Binder replacements against methylenetetrahydrofolate reductase

The target is a bacterial methylenetetrahydrofolate reductase.

Target sequence: MNHGIDIAGNSFSPPVALTICVGANPVAADLEREIERFKKKVDAGAEYVITQPVFEPKMLLEFMEATKSHRIPIVAGIWPFTSFKNAEFMANEVPGVVVPEALLKRMSAGKTREAGIRIGIEIAREMIETISPYVAGFAISAPFGNVKIALASLGKIGLDEVD

Starting binder sequence: LEELEELFSRPIRFRVPVSEVPERVNEVLRRNGVSIVLPFRRPFTEDTVIVINLGDRVIIIQVKRREDGTADVEIYLDD

The predicted pose of the binder on its target:
């Protein structure tokens, strides 16, 4: 689907082989339909996938098993929580994601802004560590404009460096 | 094809309007021998870090939104 990005009128100098990347939702409400659509995208030339945020490794791994006949590299979507309200918003207001009740309970223990951010980063680190052997990368969204949360989730900076 | 040995030898940094980030990132990746076209179906509404494992190296893309509607973007190899 994506084409070369030269919409400003500049011409490509040499031809470049393009790698087509598509989206997928491992926890779609109609998972059988999502799997079918995914396979059609791969048959049509998709070469990489970026998923909607997944909050439990089993959900991603089961999607990967169900689509193993059409294996392409997967970039996992990761969304670190920053507070209980933030996690509740994701669970209740964002279509196409599933937040396990255990994570909501875990986030409810965060009594301060700093504690909520730390727990959210810890959850994201656990997800990343568990799935990293199986994925080609991560797309980590930093809620509310703090890229340090995404970097801390990757382990590139310490929890104490997130302000 | 041609400048493979020096690609990403230092971080690539730029500032563009948020709406232009997907196109500019894909252009930088292409110029540096990474032929992945990332699907940005929505504007960057949040700061984002994207990690792409190419087997022999890992690319990191950091997008930090500014209040004026621009974003600071940094693209580099993760050693």
């Amino acid at each position: 689907m994506n084409h070369g990005i030269d919409i400003a009128g500049n011409s490509f100098s040499p031809p470049v082989a393009l790698t087509i990347c598509v989206g997928a939702n491992p926890v779609a409400a109609d998972l059988e339909r999502e799997i079918e659509r995914f396979k059609k995208k791969v048959d049509a030339g998709a070469e990489y996938v970026i998923t909607q945020p997944v909050f439990e490794p089993k959900m991603l791994l089961e999607f990967m098993e169900a689509t193993k006949s059409h294996r392409i590299p997967i970039v996992a979507g990761i969304w670190p929580f920053t507070s209980f309200k933030n996690a509740e918003f994701m669970a209740n207001e964002v279509p196409g994601v599933v937040v396990p009740e255990a994570l909501l309970k875990r986030m409810s223990a965060g009594k301060t802004r700093e504690a909520g951010i730390r727990i959210g980063i810890e959850i994201a680190r656990e997800m990343i560590e568990t799935i990293s052997p199986y994925v080609a990368g991560f797309a980590i969204s930093a809620p509310f404009g703090n890229v340090k949360i995404a970097l801390a989730s990757l382990g590139k900076i310490g929890l104490d460096e997130v302000d | 094809l041609e400048e493979l040995e020096e690609l990403f030898s230092r971080p690539i940094r730029f500032r563009v309007p948020v709406s232009e980030v997907p196109e500019r990132v894909n252009e930088v990746l292409r110029r540096n021998g990474v032929s992945i076209v990332l699907p940005f179906r929505r504007p960057f509404t949040e700061d984002t870090v994207i990690v792409i494992n190419l087997g022999d190296r890992v690319i990191i893309i950091q997008v930090k939104r500014r209040e004026d509607g621009t974003a600071d973007v940094e693209i580099y190899l993760d050693d």

All structures and effects on binding described here are computed predictions, not measurements.

Does the binder replacement Val49Phe favour or disfavour binding to the target?

Result: It disfavours predicted binding. Val49 sits in the binder's second strand, making a backbone hydrogen bond with target Ile140 and resting against the helix residue Ala150. The mutant cannot be placed with confidence, perhaps because the ring is too bulky. The starting binder remains the parent sequence.

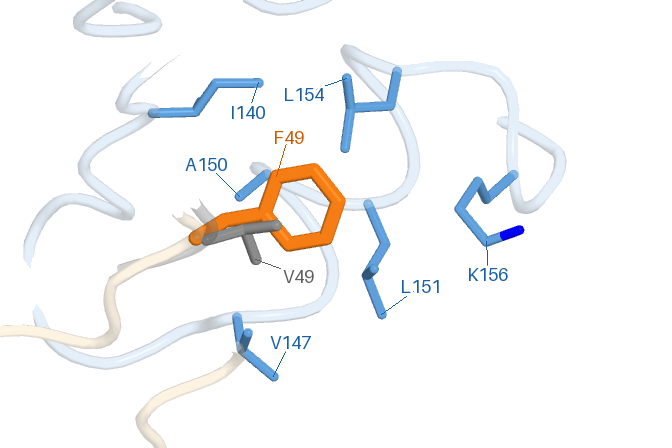
Val49Phe, overlaid on the earlier pose near target Ile140 and Ala150, with the old side chain gray, the new one orange and target residues blue. Throughout, dashed lines are the polar contacts of just the one model drawn; the text follows the consensus of the predictions, so the two can differ.

Compared with the parent sequence, does the mutant with Ile36Leu, Val37Pro and Ile52Leu have improved binding?

Result: Yes, predicted binding improves, and all three are carried forward. In a binder loop, Leu36 keeps the contact with target Tyr48. Pro37, which has no amide hydrogen, loses valine's backbone bond to target Thr19 and just brushes Tyr48, while Leu52 in the second strand stays peripheral. The pose shifts, and the contacts do not explain the gain.

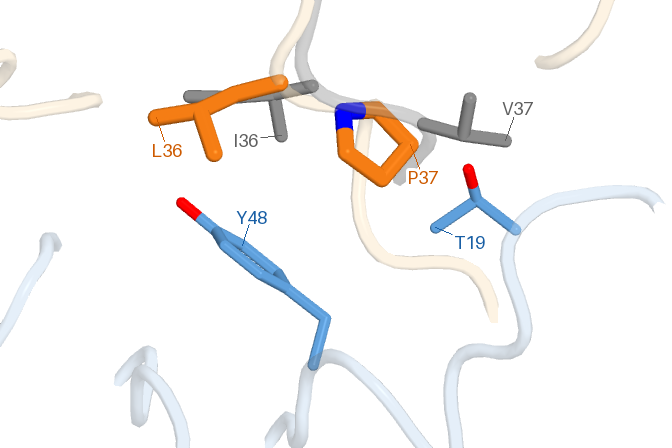
Val37Pro and Ile36Leu near target Thr19 and Tyr48, with the old binder overlaid on the new pose.

Does Thr48Met leave the binder's affinity intact?

Result: Yes, predicted affinity is about the same. Either side chain at this second-strand position lies against target Ala139. As the pose shifts, binder Pro37 gains a backbone hydrogen bond to target Tyr48 and binder Glu46 loses its bond to target Trp79, changes that may cancel. The parent sequence keeps threonine.

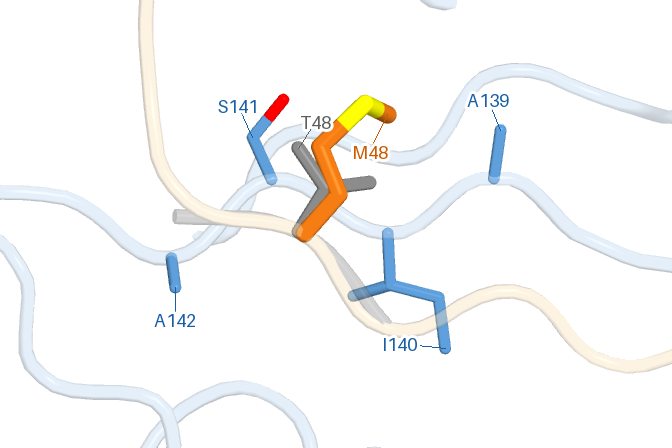
Thr48Met beside target Ala139, Ile140 and Ser141.

Do Phe40Glu and Lys64Gln together favour or disfavour binding?

Result: They favour predicted binding, and both join the parent sequence. Loop position 40 makes no lasting contact before or after. In the third strand, Gln64 meets target Val147, which lysine did not steadily touch in the parent sequence. The shifted pose also lets binder Pro37 hydrogen-bond to target Tyr48 and brings binder Pro39 against target Ile50. Neither replacement can be credited alone.

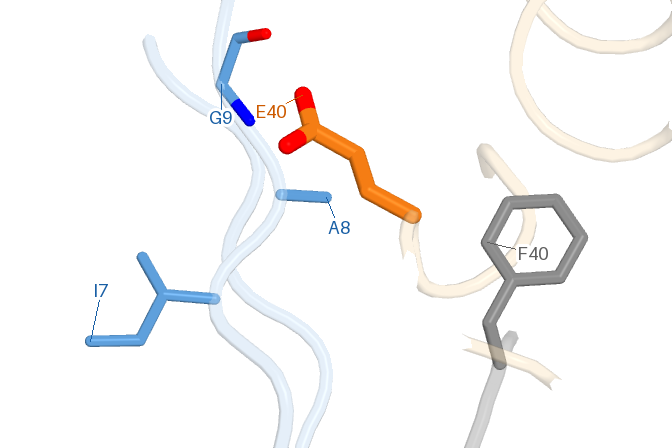
Phe40Glu near target Ile7, Ala8 and Gly9, with the old binder overlaid on the new pose.

Does the mutant with Pro39Leu, Leu52Phe and Asp78Glu bind better than the parent sequence?

Result: No, predicted binding declines, and the mutant is dropped. Phe52 makes firmer contact with target Val75, but Leu39 loses proline's contacts with target Cys21 and Ile50, and binder Leu36 and Pro37 lose their hold as the pose shifts. Near the binder's C-terminus, Glu78 only grazes target Lys156, with which aspartate formed a salt bridge. These losses probably outweigh the added contact.

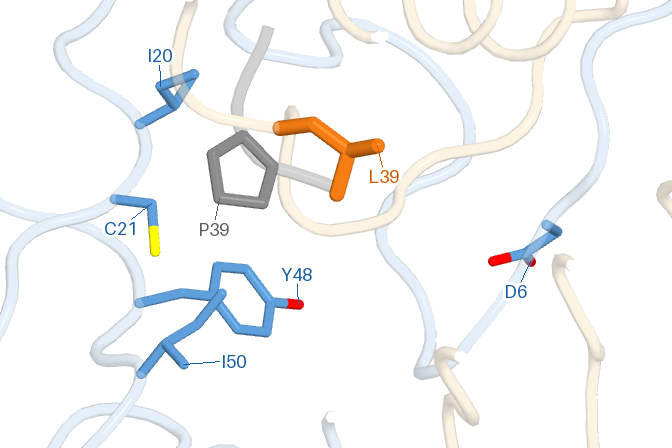
Pro39Leu near target Cys21, Tyr48 and Ile50.

Is the binder's affinity intact after Arg41His?

Result: Yes, it is predicted to be essentially unchanged. Neither side chain at this loop position touches the target consistently, so there seems little to gain or lose. Arginine stays.

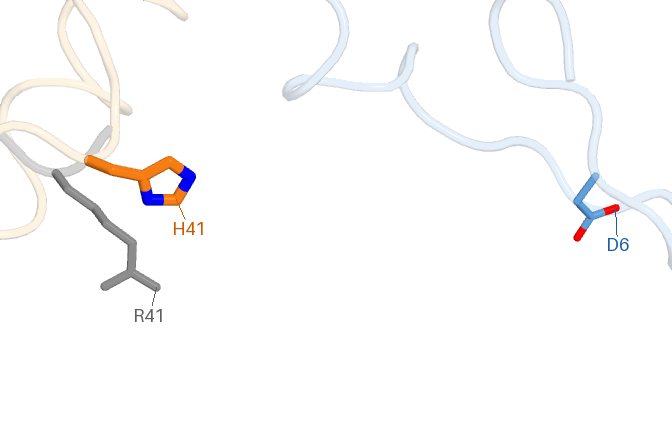
Arg41His near target Asp6.

Does Arg41Phe favour or disfavour binding?

Result: It does neither in the prediction. The pose shifts and the ring reaches target Val22, a nonpolar contact that arginine lacked, but with no clear benefit. The parent sequence again keeps Arg41.

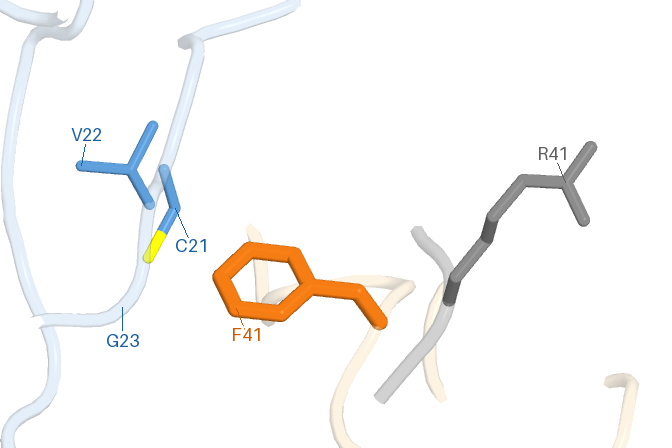
Arg41Phe near target Cys21, Val22 and Gly23, with the old binder overlaid on the new pose.

Compared with the parent sequence, does the Arg42Phe mutant have improved binding?

Result: Yes, modelled binding improves, and Phe42 is retained. Arginine at this loop position only skims target Ile50 and Ala139, whereas phenylalanine settles against Ile50. An uncharged ring probably suits this hydrophobic strand surface better, enough to offset the hydrogen bond from binder Glu46 to target Ser141 that is lost as the pose shifts.

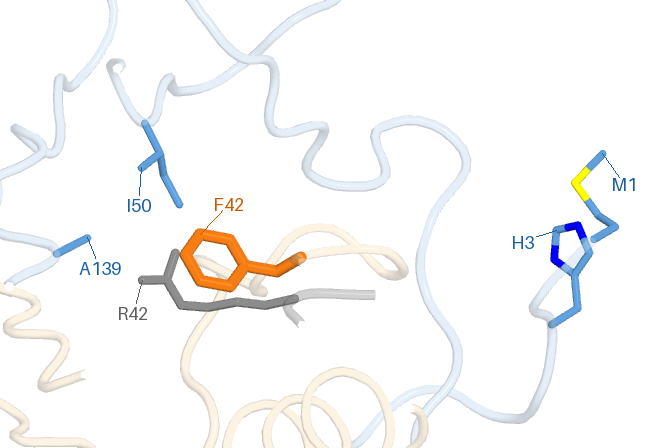
Arg42Phe near target Ile50 and Ala139.

Does Val49Ser leave the binder's affinity intact?

Result: No, predicted affinity drops sharply. Valine pairs its backbone with target Ile140 and lies against Ala150 and Leu151 of the target helix. The mutant adopts a different pose, in which Ser49 hydrogen-bonds to the backbones of target Ala142, Gly145 and Val147. These polar contacts appear to be a poor substitute for a hydrophobic anchor, and valine stays.

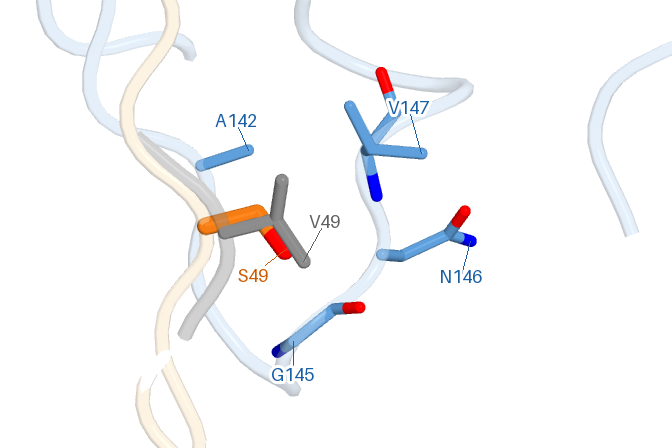
Val49Ser near target Ala142, Gly145 and Val147, with the old binder overlaid on the new pose.

Does Gln62Tyr favour or disfavour binding?

Result: It strongly disfavours predicted binding and is discarded. Gln62, in the third strand, rests against target Leu151. Tyrosine meets target Val147 instead, and the pose shifts. The rigid ring may not fit where the slimmer, flexible glutamine lies along the helix.

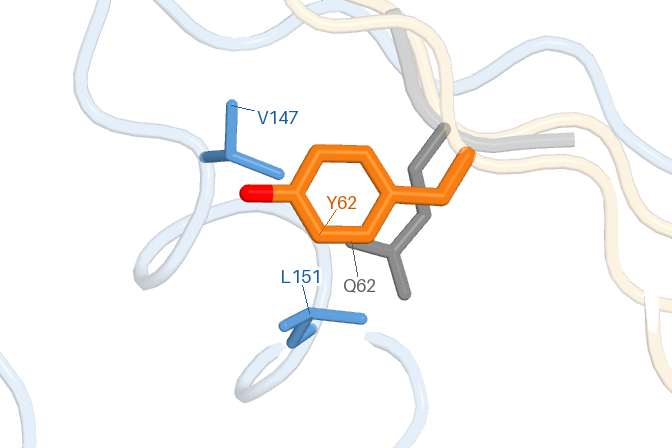
Gln62Tyr beside target Val147 and Leu151.

Does the mutant with Pro37Ala, Val51Ile and Tyr76Phe bind better than the parent sequence?

Result: No, predicted binding declines steeply, and none is kept. Ala37 loses proline's contact with target Thr19 and its backbone bond to target Tyr48. In the second strand, Ile51 preserves valine's contacts with target Phe138 and Leu154. In the fourth, Phe76, lacking tyrosine's hydroxyl, no longer holds target Lys156. Binder Gln62 also leaves target Leu151 as the pose shifts. The lost contacts plausibly explain the decline, but no single replacement can be blamed.

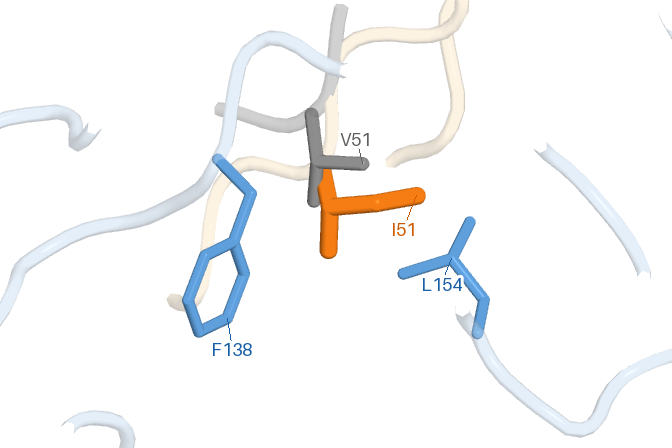
Val51Ile beside target Phe138 and Leu154.

Does Thr48Met, made in the present parent sequence, leave affinity intact?

Result: No, predicted affinity actually increases, and Met48 is adopted. Threonine now only brushes target Ile140, while the longer methionine spans target Ala139 and Ser141, and binder Glu46 regains its hydrogen bond to Ser141. This replacement was neutral earlier, so its value seems to depend on the intervening replacements and the pose they produce.

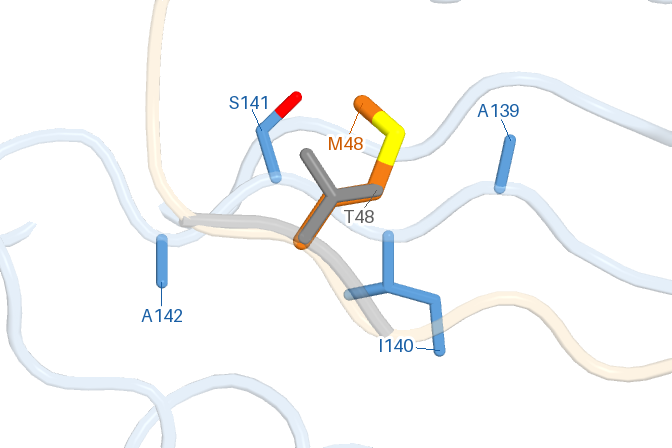
Thr48Met beside target Ala139, Ser141 and Ala142.

With Met48 in place, does Val49Ser favour or disfavour binding?

Result: It again strongly disfavours predicted binding. Where valine engages target Ile140, Ala150 and Leu151, the serine mutant has no reliable placement at all. Together with the phenylalanine mutant, this suggests that the site needs a side chain that is both nonpolar and compact. Val49 remains.

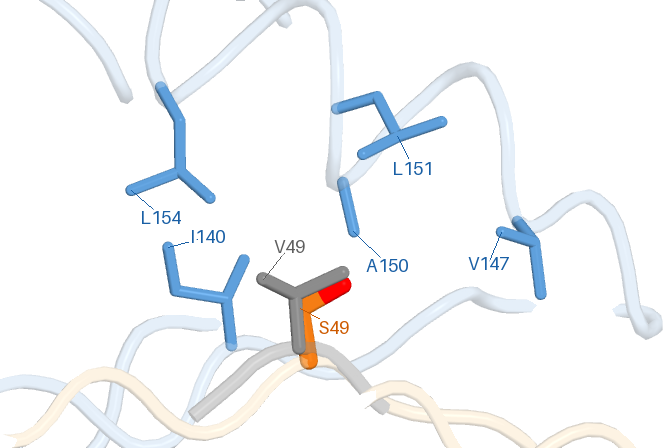
Val49Ser near target Ile140, Ala150 and Leu151.

Compared with the parent sequence, does the Val51Gly mutant have improved binding?

Result: No, binding is predicted to decline, so valine is kept. Glycine maintains the backbone hydrogen bond with target Phe138 but has no side chain to cover Phe138 and Leu154, and it generally destabilises strands. Binder Tyr76 also leaves target Lys156. New contacts elsewhere, including binder Val49 with target Val147, apparently do not compensate.

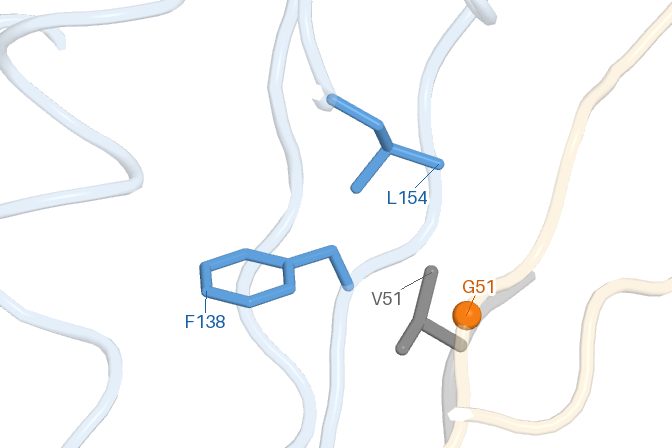
Val51Gly beside target Phe138 and Leu154.

Do Leu36Ala, Pro39Val and Asp78Ser together leave affinity intact?

Result: No, predicted affinity drops, and the parent sequence stands. The short Ala36 hardly reaches target Tyr48, and Ser78 reduces the salt bridge with target Lys156 to a hydrogen bond. Val39 keeps the contact with target Ile50 and adds Cys21. The shifted pose brings some other contacts, but binder Glu46 and Met48 no longer lie against target Ser141, nor Tyr76 against target Lys156. The individual effects cannot be separated.

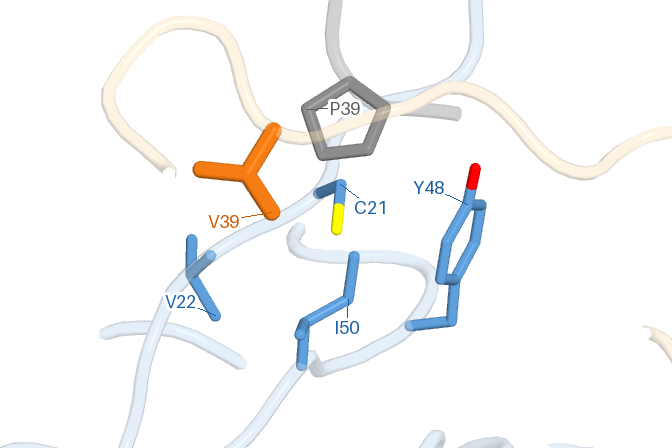
Pro39Val near target Cys21, Tyr48 and Ile50.

Does Leu38Ile favour or disfavour binding?

Result: It does neither, as predicted binding is on a par with the parent sequence. Both isomers at this loop position make only glancing contact with target Tyr48, so their shape probably matters little. Leucine stays.

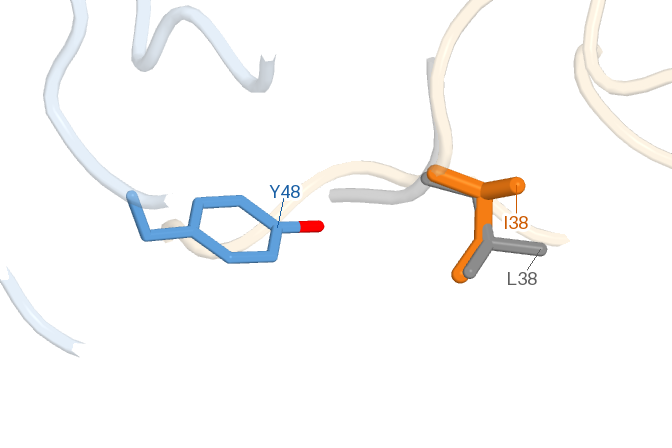
Leu38Ile near target Tyr48.

The best design carries Ile36Leu, Val37Pro, Phe40Glu, Arg42Phe, Thr48Met, Ile52Leu and Lys64Gln. It has a confidently modelled interface and is predicted to bind far better than the starting binder.

Final binder sequence: LEELEELFSRPIRFRVPVSEVPERVNEVLRRNGVSLPLPERFPFTEDMVIVLNLGDRVIIIQVQRREDGTADVEIYLDD

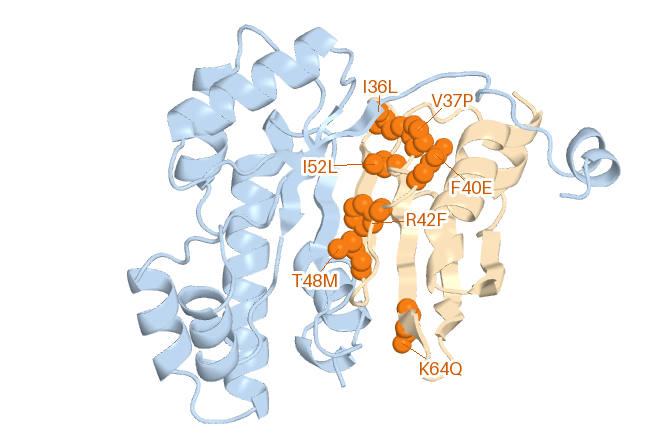
The whole final complex, with the target pale blue, the binder pale orange and side chains that differ from the start shown as orange spheres.

What does this target want from a binder? The predictions favour an extended backbone, with binder Asp47, Val49, Val51 and Asn53 hydrogen-bonding to target Ala142, Ile140, Phe138 and Ala136, respectively. Compact hydrophobic side chains at binder positions 49 and 51 cover target Ala150, Leu151, Leu154 and Phe138, while glutamines at 62 and 64 lie along the same helix at Leu151 and Val147. Binder Phe42 supplies a ring for target Ile50, and in this setting the long, nonpolar Met48 suits target Ala139 and Ser141, beside the hydrogen bonds from binder Glu46 to target Trp79 and Ser141.

The predictions also favour keeping binder Leu36 and Pro37 at target Tyr48, Pro39 at target Ile50, and Tyr76 and the acidic Asp78 at target Lys156, although these were changed only in combinations. Binder positions 38 and 41 tolerate the replacements tried. The changes to avoid, on these predictions, are a bulky or polar side chain at binder position 49, removal of the side chain at 51, and tyrosine at 62.